The target is a Bacillaceae hydrolase of the Cof subfamily, within subfamily IIB of the haloacid dehalogenase superfamily. Its site combines helices with neighboring strands and loops, and the binder is a 90-residue minibinder. All judgments of binding rest on prediction: structures and outcomes alike are computed, not measured.

Target sequence: MTFQAKAVILDMDGTMLNHVNEVSENLKNYVKILRKQGRLVFIATGRTLKEVNDAVPADLKVDGMVCANGMVIYAEGEQIIKHMLDGGLVKELVEKARKANIYYEVHSNDSPGAALQEDKGYFEEQIEEPKPDTVKEDEWRSRQAALEQDVEWKARLPWDCAIKIYFFSRDKHQISRWKQTLDQIKKQNDFSTFSSSDHNVEVMEKNISKATGMQYLLEKFSLSSQDVMMVGDSENDLPLMEIAGYAVAMKNAPSNVKEKVDEITAYSYKEDGLYRFLKEKFGE

Starting binder: GEERAKEMEEKYKKYFPNVQNLSKEERKEFNLTTKAKLFVKILKKKKKKGLTREELKEFIERYKKFFGNNSFSEEEFELLIELVEYYLKQ

Backbone model:
Amino acid sequence: MTFQAKAVILDMDGTMLNHVNEVSENLKNYVKILRKQGRLVFIATGRTLKEVNDAVPADLKVDGMVCANGMVIYAEGEQIIKHMLDGGLVKELVEKARKANIYYEVHSNDSPGAALQEDKGYFEEQIEEPKPDTVKEDEWRSRQAALEQDVEWKARLPWDCAIKIYFFSRDKHQISRWKQTLDQIKKQNDFSTFSSSDHNVEVMEKNISKATGMQYLLEKFSLSSQDVMMVGDSENDLPLMEIAGYAVAMKNAPSNVKEKVDEITAYSYKEDGLYRFLKEKFGE
Amino acid sequence: GEERAKEMEEKYKKYFPNVQNLSKEERKEFNLTTKAKLFVKILKKKKKKGLTREELKEFIERYKKFFGNNSFSEEEFELLIELVEYYLKQ
Repeated sequence: MTFQAKAVILDMDGTMLNHVNEVSENLKNYVKILRKQGRLVFIATGRTLKEVNDAVPADLKVDGMVCANGMVIYAEGEQIIKHMLDGGLVKELVEKARKANIYYEVHSNDSPGAALQEDKGYFEEQIEEPKPDTVKEDEWRSRQAALEQDVEWKARLPWDCAIKIYFFSRDKHQISRWKQTLDQIKKQNDFSTFSSSDHNVEVMEKNISKATGMQYLLEKFSLSSQDVMMVGDSENDLPLMEIAGYAVAMKNAPSNVKEKVDEITAYSYKEDGLYRFLKEKFGE
Repeated sequence: GEERAKEMEEKYKKYFPNVQNLSKEERKEFNLTTKAKLFVKILKKKKKKGLTREELKEFIERYKKFFGNNSFSEEEFELLIELVEYYLKQ
């Protein structure tokens, strides 16, 4: 018997987005079919709203979104929850990062990541060629693109509007020392840290995740998590996969995620794997 | 204990869904209660019943890395356990 999903929760990077960071035309059109079938479609992503809007076609409609790993929640196109970092904490962290010449981006959700205009000089040094061997190519290119076109250079930062702070260094030992500083600050401040490489760390509000964010949507739509399918590719999807009635890992997911799910897609995100999986499961 | 957990549930009902203007302390309470409700769903999905308090602590410790940090004060962790125990009885 095929699992009867009342809702489908979709991760973005490595799941909905292909290897060129786009939603395929087939997948976009199939989301419409899912919704016509009476199924709710939710996105759960680490991306801010700005970053979602940069990647997703304007005519792709979903029933809800969990953005920035749970910091901002949307239902039916309306923001229903927005968590923000304490403005005093944001100011302290940025000031300390500046003294250490650490690359930073302050994110306020629906605007580009921001940094102080007077710091641009040392940001340029952080991404100066040649690329260090220890920095992955995609991370390096992302930081170069951020410096050249994505970061908004400001005279003053919006201290009270931040939903996350991203930190980077070309020198992994500088980031390691920065993480130790963050650990000391955590002793008197409530925040969480995430790293996707040896060269970065993000700061977000404590006790927030894709899973806690999605619980608000489930409650709003009066859904049991047992009637939900979750599709994703990374460890930050595991709490959602654990509560979902049916958990699906993308073929490109690491082994420790694949071991925890009910099904693995036959094709990767490079091969339109999410679309092909959903069409096979739910038809036309 | 149970009385403290019940007070937190009453606060949760009062706060949700209009959480935009919560104070810093109210947000901590709301977020912790939300997390407790998540763990209850995980435990029920896995059909874990009759856990001792120590077994429950072990279970929750396994998942804390997925929430982007691993630091709870001892008081905060005890409150989380009390909330989970309370909701498991509902």

Initially, binder helix 2 lies along target T212, Q215, Y216 and I243, helix 3 meets target P239, and the following loop reaches target T193 and K206.

## Step 1: positions 20, 34, 35 and 71

The binder receives Q to N at position 20, T to L at 34, K to Q at 35 and S to V at 71. The predicted effect on binding is strongly favorable, and this design becomes the incumbent.

In helix 2, L34 gives up hydrogen bonds to target Q215 and Y216 and rests against T212 and Q215. Loop residue V71 keeps a backbone hydrogen bond to target K206 and adds packing against K186 and K187. Binder N20 loses contact with target I81 and K82, and binder Q35 no longer hydrogen-bonds to target N207. Nonpolar packing may outweigh these losses, but no replacement is isolated.

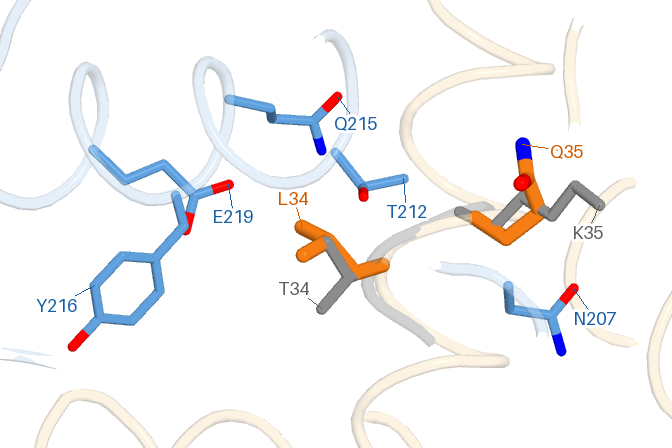
T to L at 34 and K to Q at 35 near target N207, T212 and Q215, with old side chains gray, new ones orange and target residues blue. Only one of the repeated predictions is pictured each time, with dashes for its possible hydrogen bonds; a bond that most other predictions lack is treated as absent in the text.

## Step 2: positions 16, 20, 31 and 35

Replacing F with Y at position 16, N with E at 20, N with L at 31 and Q with K at 35 reduces predicted affinity. Y16 loses target E219 and K220, while L31 trades a hydrogen bond to target E205 for packing against I208. The restored bond from K35 to target N207 apparently does not compensate.

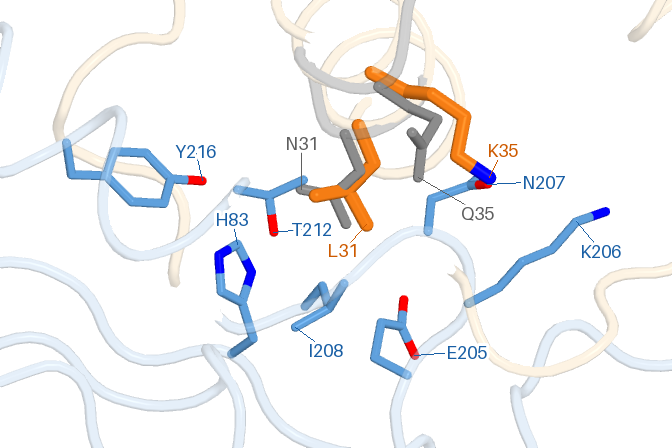
N to L at 31 and Q to K at 35 near target E205, N207 and I208.

## Step 3: position 38

L to V at position 38, in helix 2, strengthens modelled binding and is carried into the new incumbent. Valine retains target A211, T212 and Q215 but no longer reaches I243, and binder Q35 gains contact with target T212. The shorter side chain may let the helices sit together more comfortably.

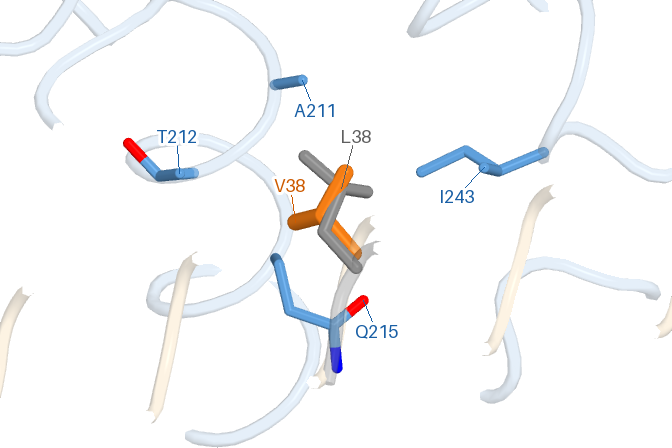
L to V at 38 among target A211, T212, Q215 and I243.

## Step 4: positions 16, 34, 70 and 71

For F to S at position 16, L to F at 34, N to D at 70 and V to L at 71, predicted binding is much lower. F34 gains target E219, but S16 loses the ring's packing against target Y216, E219 and K220, and L71 leaves target K186 and K187. Either loss could contribute.

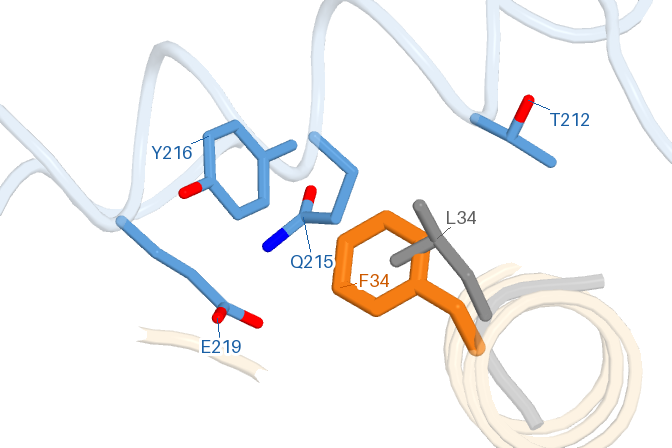
L to F at 34 beside target T212, Q215, Y216 and E219.

## Step 5: position 72

With F to Y at position 72, the binder roughly matches the incumbent in predicted binding. This loop ring still lies against target K206 and adds packing and a hydrogen bond with N207. The bond may only offset the cost of displacing water. F72 stays.

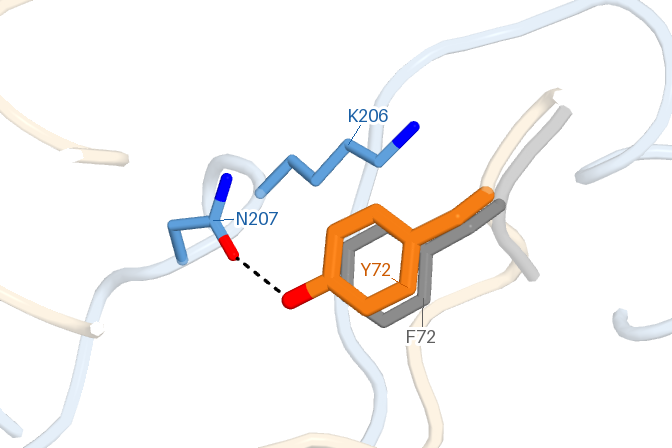
F to Y at 72 beside target K206 and N207.

## Step 6: position 76

Introduced into helix 4, E to M at position 76 greatly impairs modelled binding. Glutamate forms a salt bridge with target K206, whereas methionine finds no lasting contact. That attraction appears to outweigh any repulsion from nearby target D190.

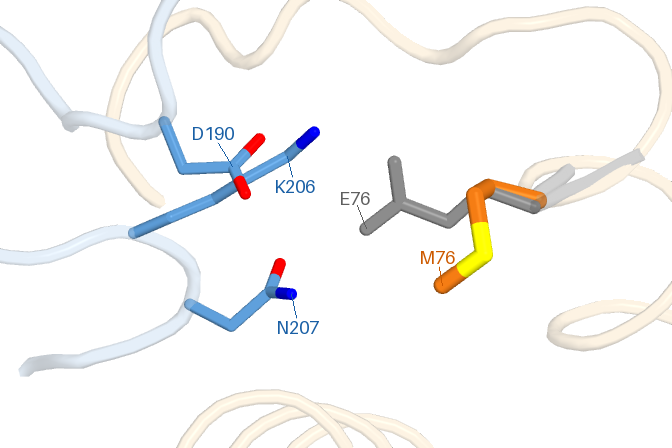
E to M at 76 near target D190 and K206.

## Step 7: positions 20, 32, 37 and 66

The predicted effect of N to F at position 20, L to M at 32, K to R at 37 and F to Y at 66 is detrimental. R37 gains a salt bridge to target E219, and M32 and Y66 keep their partners. F20 loses the hydrogen bond to the target I80 backbone, a possible cause.

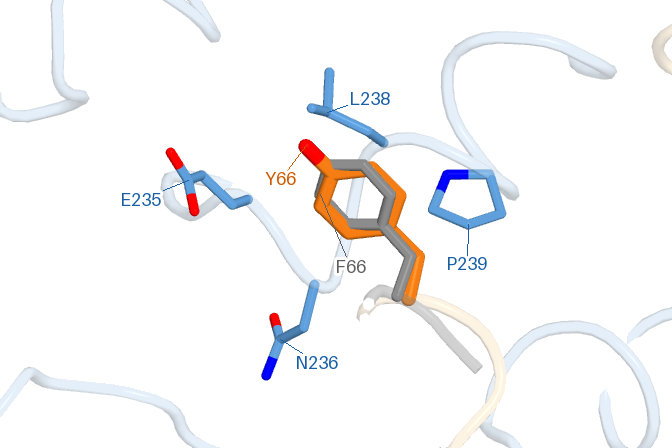
F to Y at 66 near target E235, L238 and P239.

## Step 8: position 70

N to P at position 70 is about neutral for predicted affinity and is not retained. Proline preserves packing against target K206 but loses hydrogen bonds to S192 and N207, suggesting that these loop bonds are dispensable.

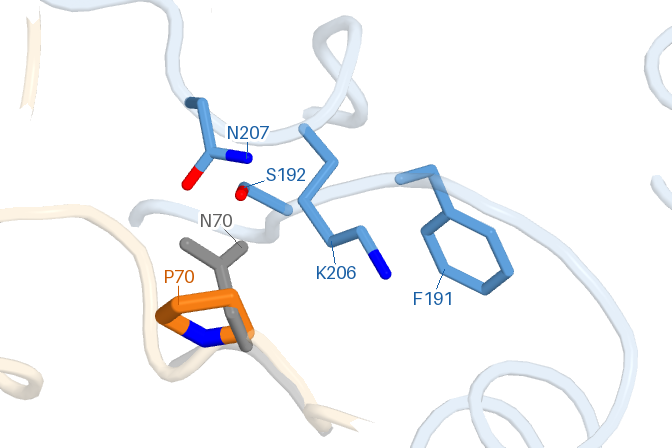
N to P at 70 beside target S192, K206 and N207.

## Step 9: positions 27, 46, 68 and 76

Together, R to K at position 27, K to Q at 46, G to E at 68 and E to H at 76 sharply weaken predicted binding. K27 exchanges target H83 for a salt bridge with E205. Q46 and H76 lose salt bridges to target E242 and K206, respectively, and E68 loses the backbone bond to target T193. Step 6 makes position 76 a likely contributor.

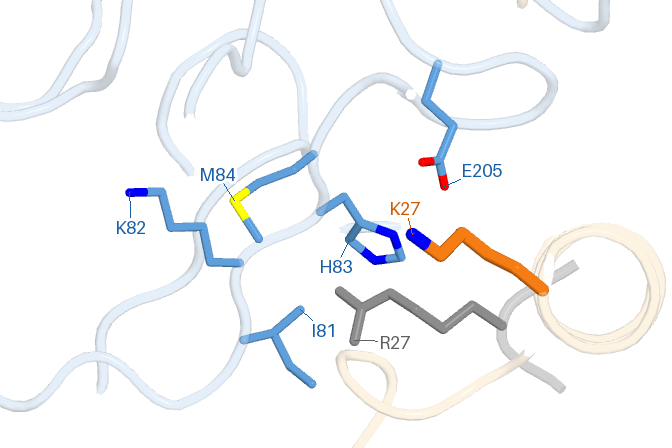
R to K at 27 near target H83 and E205.

## Step 10: positions 12, 63, 69 and 72

For Y to R at position 12, Y to N at 63, N to Q at 69 and F to T at 72, computed binding is far lower. N63 disengages from target E242, and Q69 from target K186 and T193. T72 swaps packing against target K206 for a hydrogen bond. A salt bridge from R12 to target E219 seems insufficient compensation.

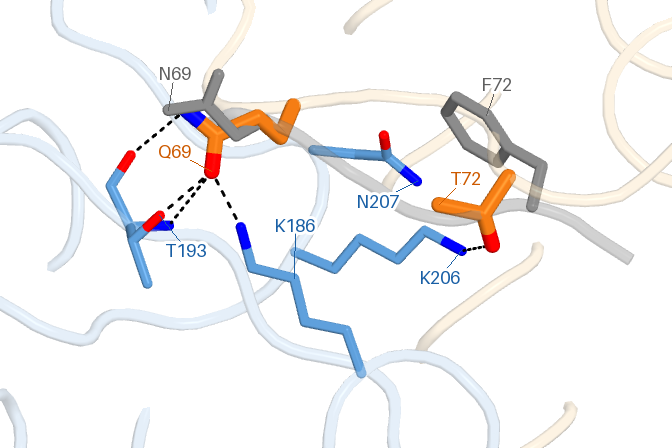
N to Q at 69 and F to T at 72 near target K186, T193 and K206.

## Step 11: position 68

With G to Q at position 68, the binder is predicted to underperform the incumbent. Glycine pairs backbone to backbone with target T193, while glutamine only grazes that strand and the neighboring loop. Such a close approach probably leaves little room for a side chain.

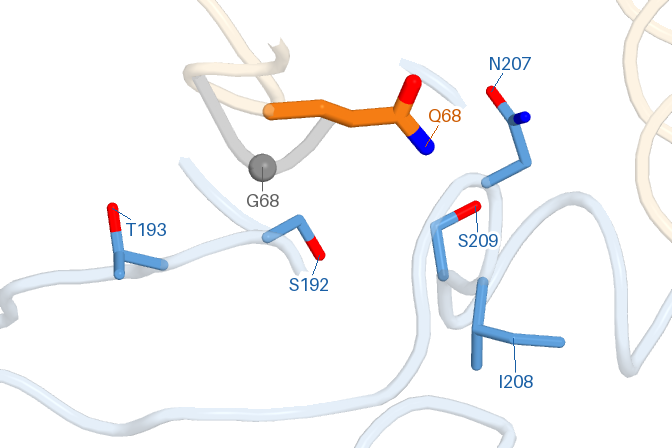
G to Q at 68 near target S192, T193 and N207.

## Step 12: position 66

Introduced alone, F to Y at position 66 has essentially no effect on modelled binding, and F66 stays. Either ring reaches from helix 3 to target E235, L238 and P239. The decline in step 7 therefore probably involves the other replacements.

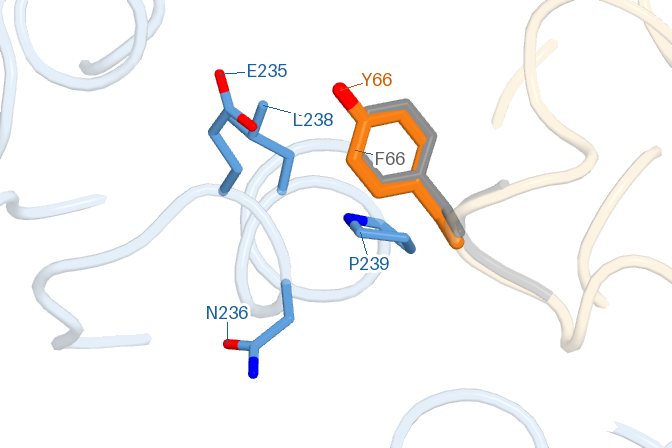
F to Y at 66 against target E235, L238 and P239.

## Step 13: positions 20, 67, 68 and 70

The computed effect of N to A at position 20, F to W at 67, G to D at 68 and N to S at 70 is strongly detrimental. W67 keeps target P239 but loses A211, and the other three residues lose their hydrogen bonds to the target. Losing the bond to target T193 again accompanies removal of glycine, though its share is unresolved.

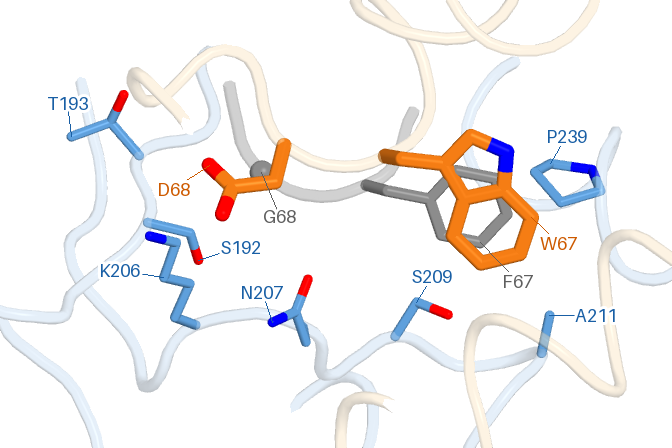
F to W at 67 and G to D at 68 near target T193, A211 and P239.

## Step 14: position 32

L to F at position 32 is roughly neutral for predicted affinity, and L32 stays. Both side chains merely brush target N207, so this helix 2 position appears peripheral.

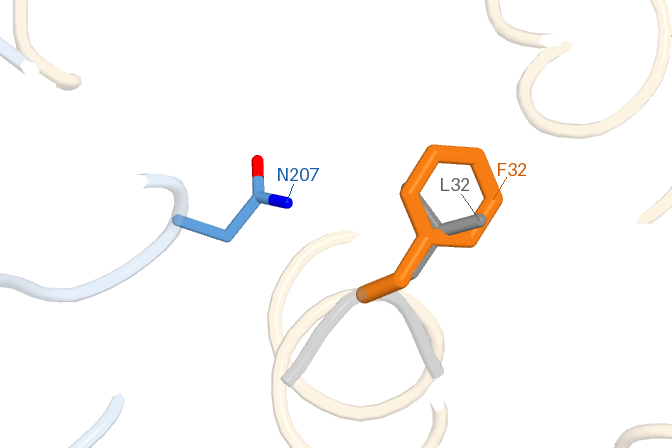
L to F at 32 near target N207.

## Step 15: positions 12, 16, 32 and 70

Combining Y to F at position 12, F to L at 16, L to Q at 32 and N to H at 70 greatly weakens predicted binding. Lacking the hydroxyl, F12 loses its hold on target E219, and L16 no longer reaches target K220. Given step 8, these seem likelier causes than the hydrogen bonds lost at position 70.

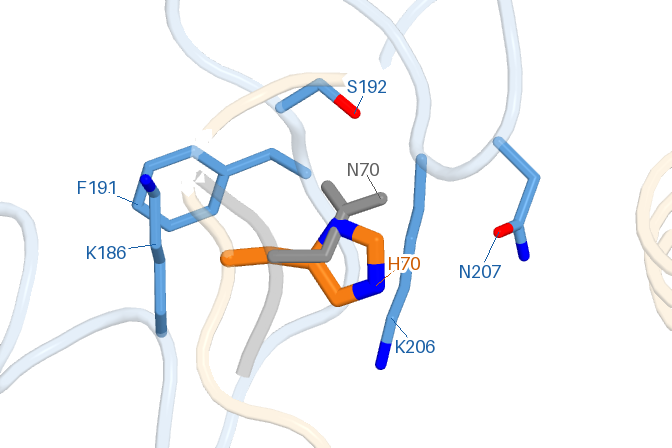
N to H at 70 near target S192, K206 and N207.

## Step 16: positions 31, 35, 38 and 41

For N to Y at position 31, Q to S at 35, V to Y at 38 and K to L at 41, expected binding is much lower. Both tyrosines gain contacts, while S35 and L41 lose packing. Elsewhere, binder Y63 and G68 lose hydrogen bonds to target E242 and T193, suggesting that added bulk on helix 2 shifts the binder.

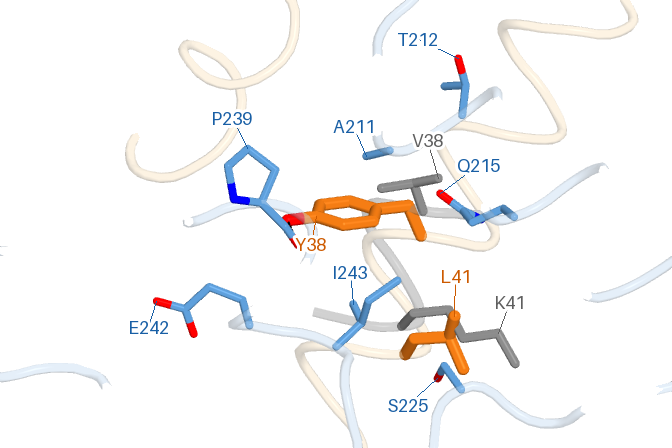
V to Y at 38 and K to L at 41 near target Q215, P239 and I243.

## Step 17: positions 27, 31, 34 and 41

With R to S at position 27, N to Q at 31, L to Q at 34 and K to S at 41, the binder trails the incumbent in predicted binding. Q31 gains contacts, but S27 and S41 lose packing against target H83 and Q215, respectively. Q34 keeps leucine's partners, although its polar amide may be costlier to bury.

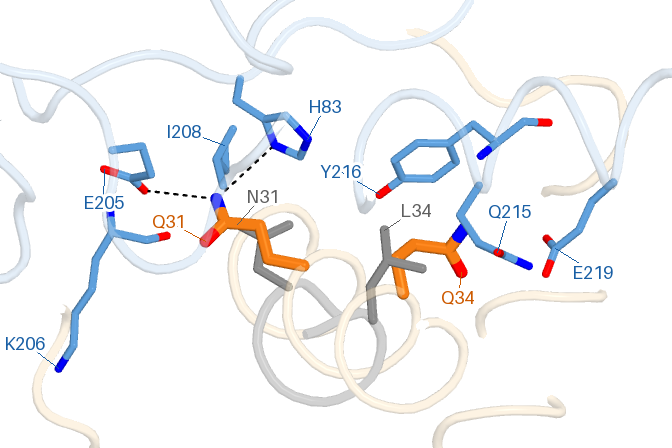
N to Q at 31 and L to Q at 34 near target H83, E205, Q215 and Y216.

## The resulting design

The best design comes from step 3 and carries N20, L34, Q35, V38 and V71. Its predicted binding is far better than that of the starting binder.

Final sequence: GEERAKEMEEKYKKYFPNVNNLSKEERKEFNLTLQAKVFVKILKKKKKKGLTREELKEFIERYKKFFGNNVFSEEEFELLIELVEYYLKQ

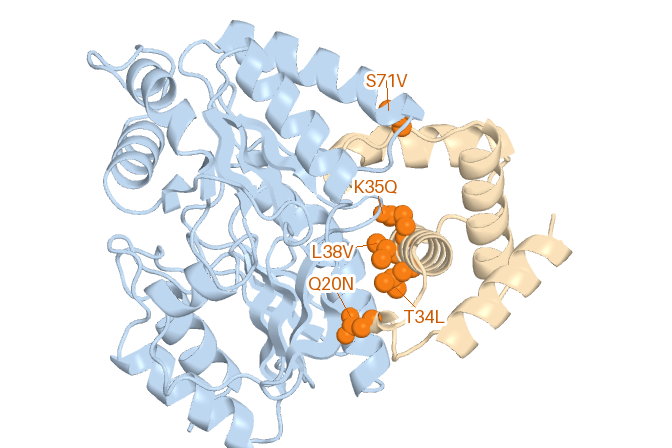
The final complex, with the target pale blue, the binder pale orange and side chains that differ from the start as orange spheres.

## What the predictions favor

Against target T212 and Q215, the predictions favor modest nonpolar side chains: valine at binder position 38 and, on evidence from combined replacements, leucine at 34. Single replacements also support glycine at 68, beside target T193, and glutamate at 76, opposite target K206.

Combined replacements give less direct support to V71 against target K186 and K187, Y12 and F16 around target E219, Y63 at target E242, and a hydrogen-bonding side chain at position 20 for the target I80 backbone.

The modelled binder tolerates phenylalanine at 32, tyrosine at 66 or 72, and proline at 70, each without clear gain. The predictions argue against adding a side chain at 68 or removing the negative charge at 76 and, more tentatively, against placing large rings at 31, 34 or 38 or stripping away the existing aromatic contacts.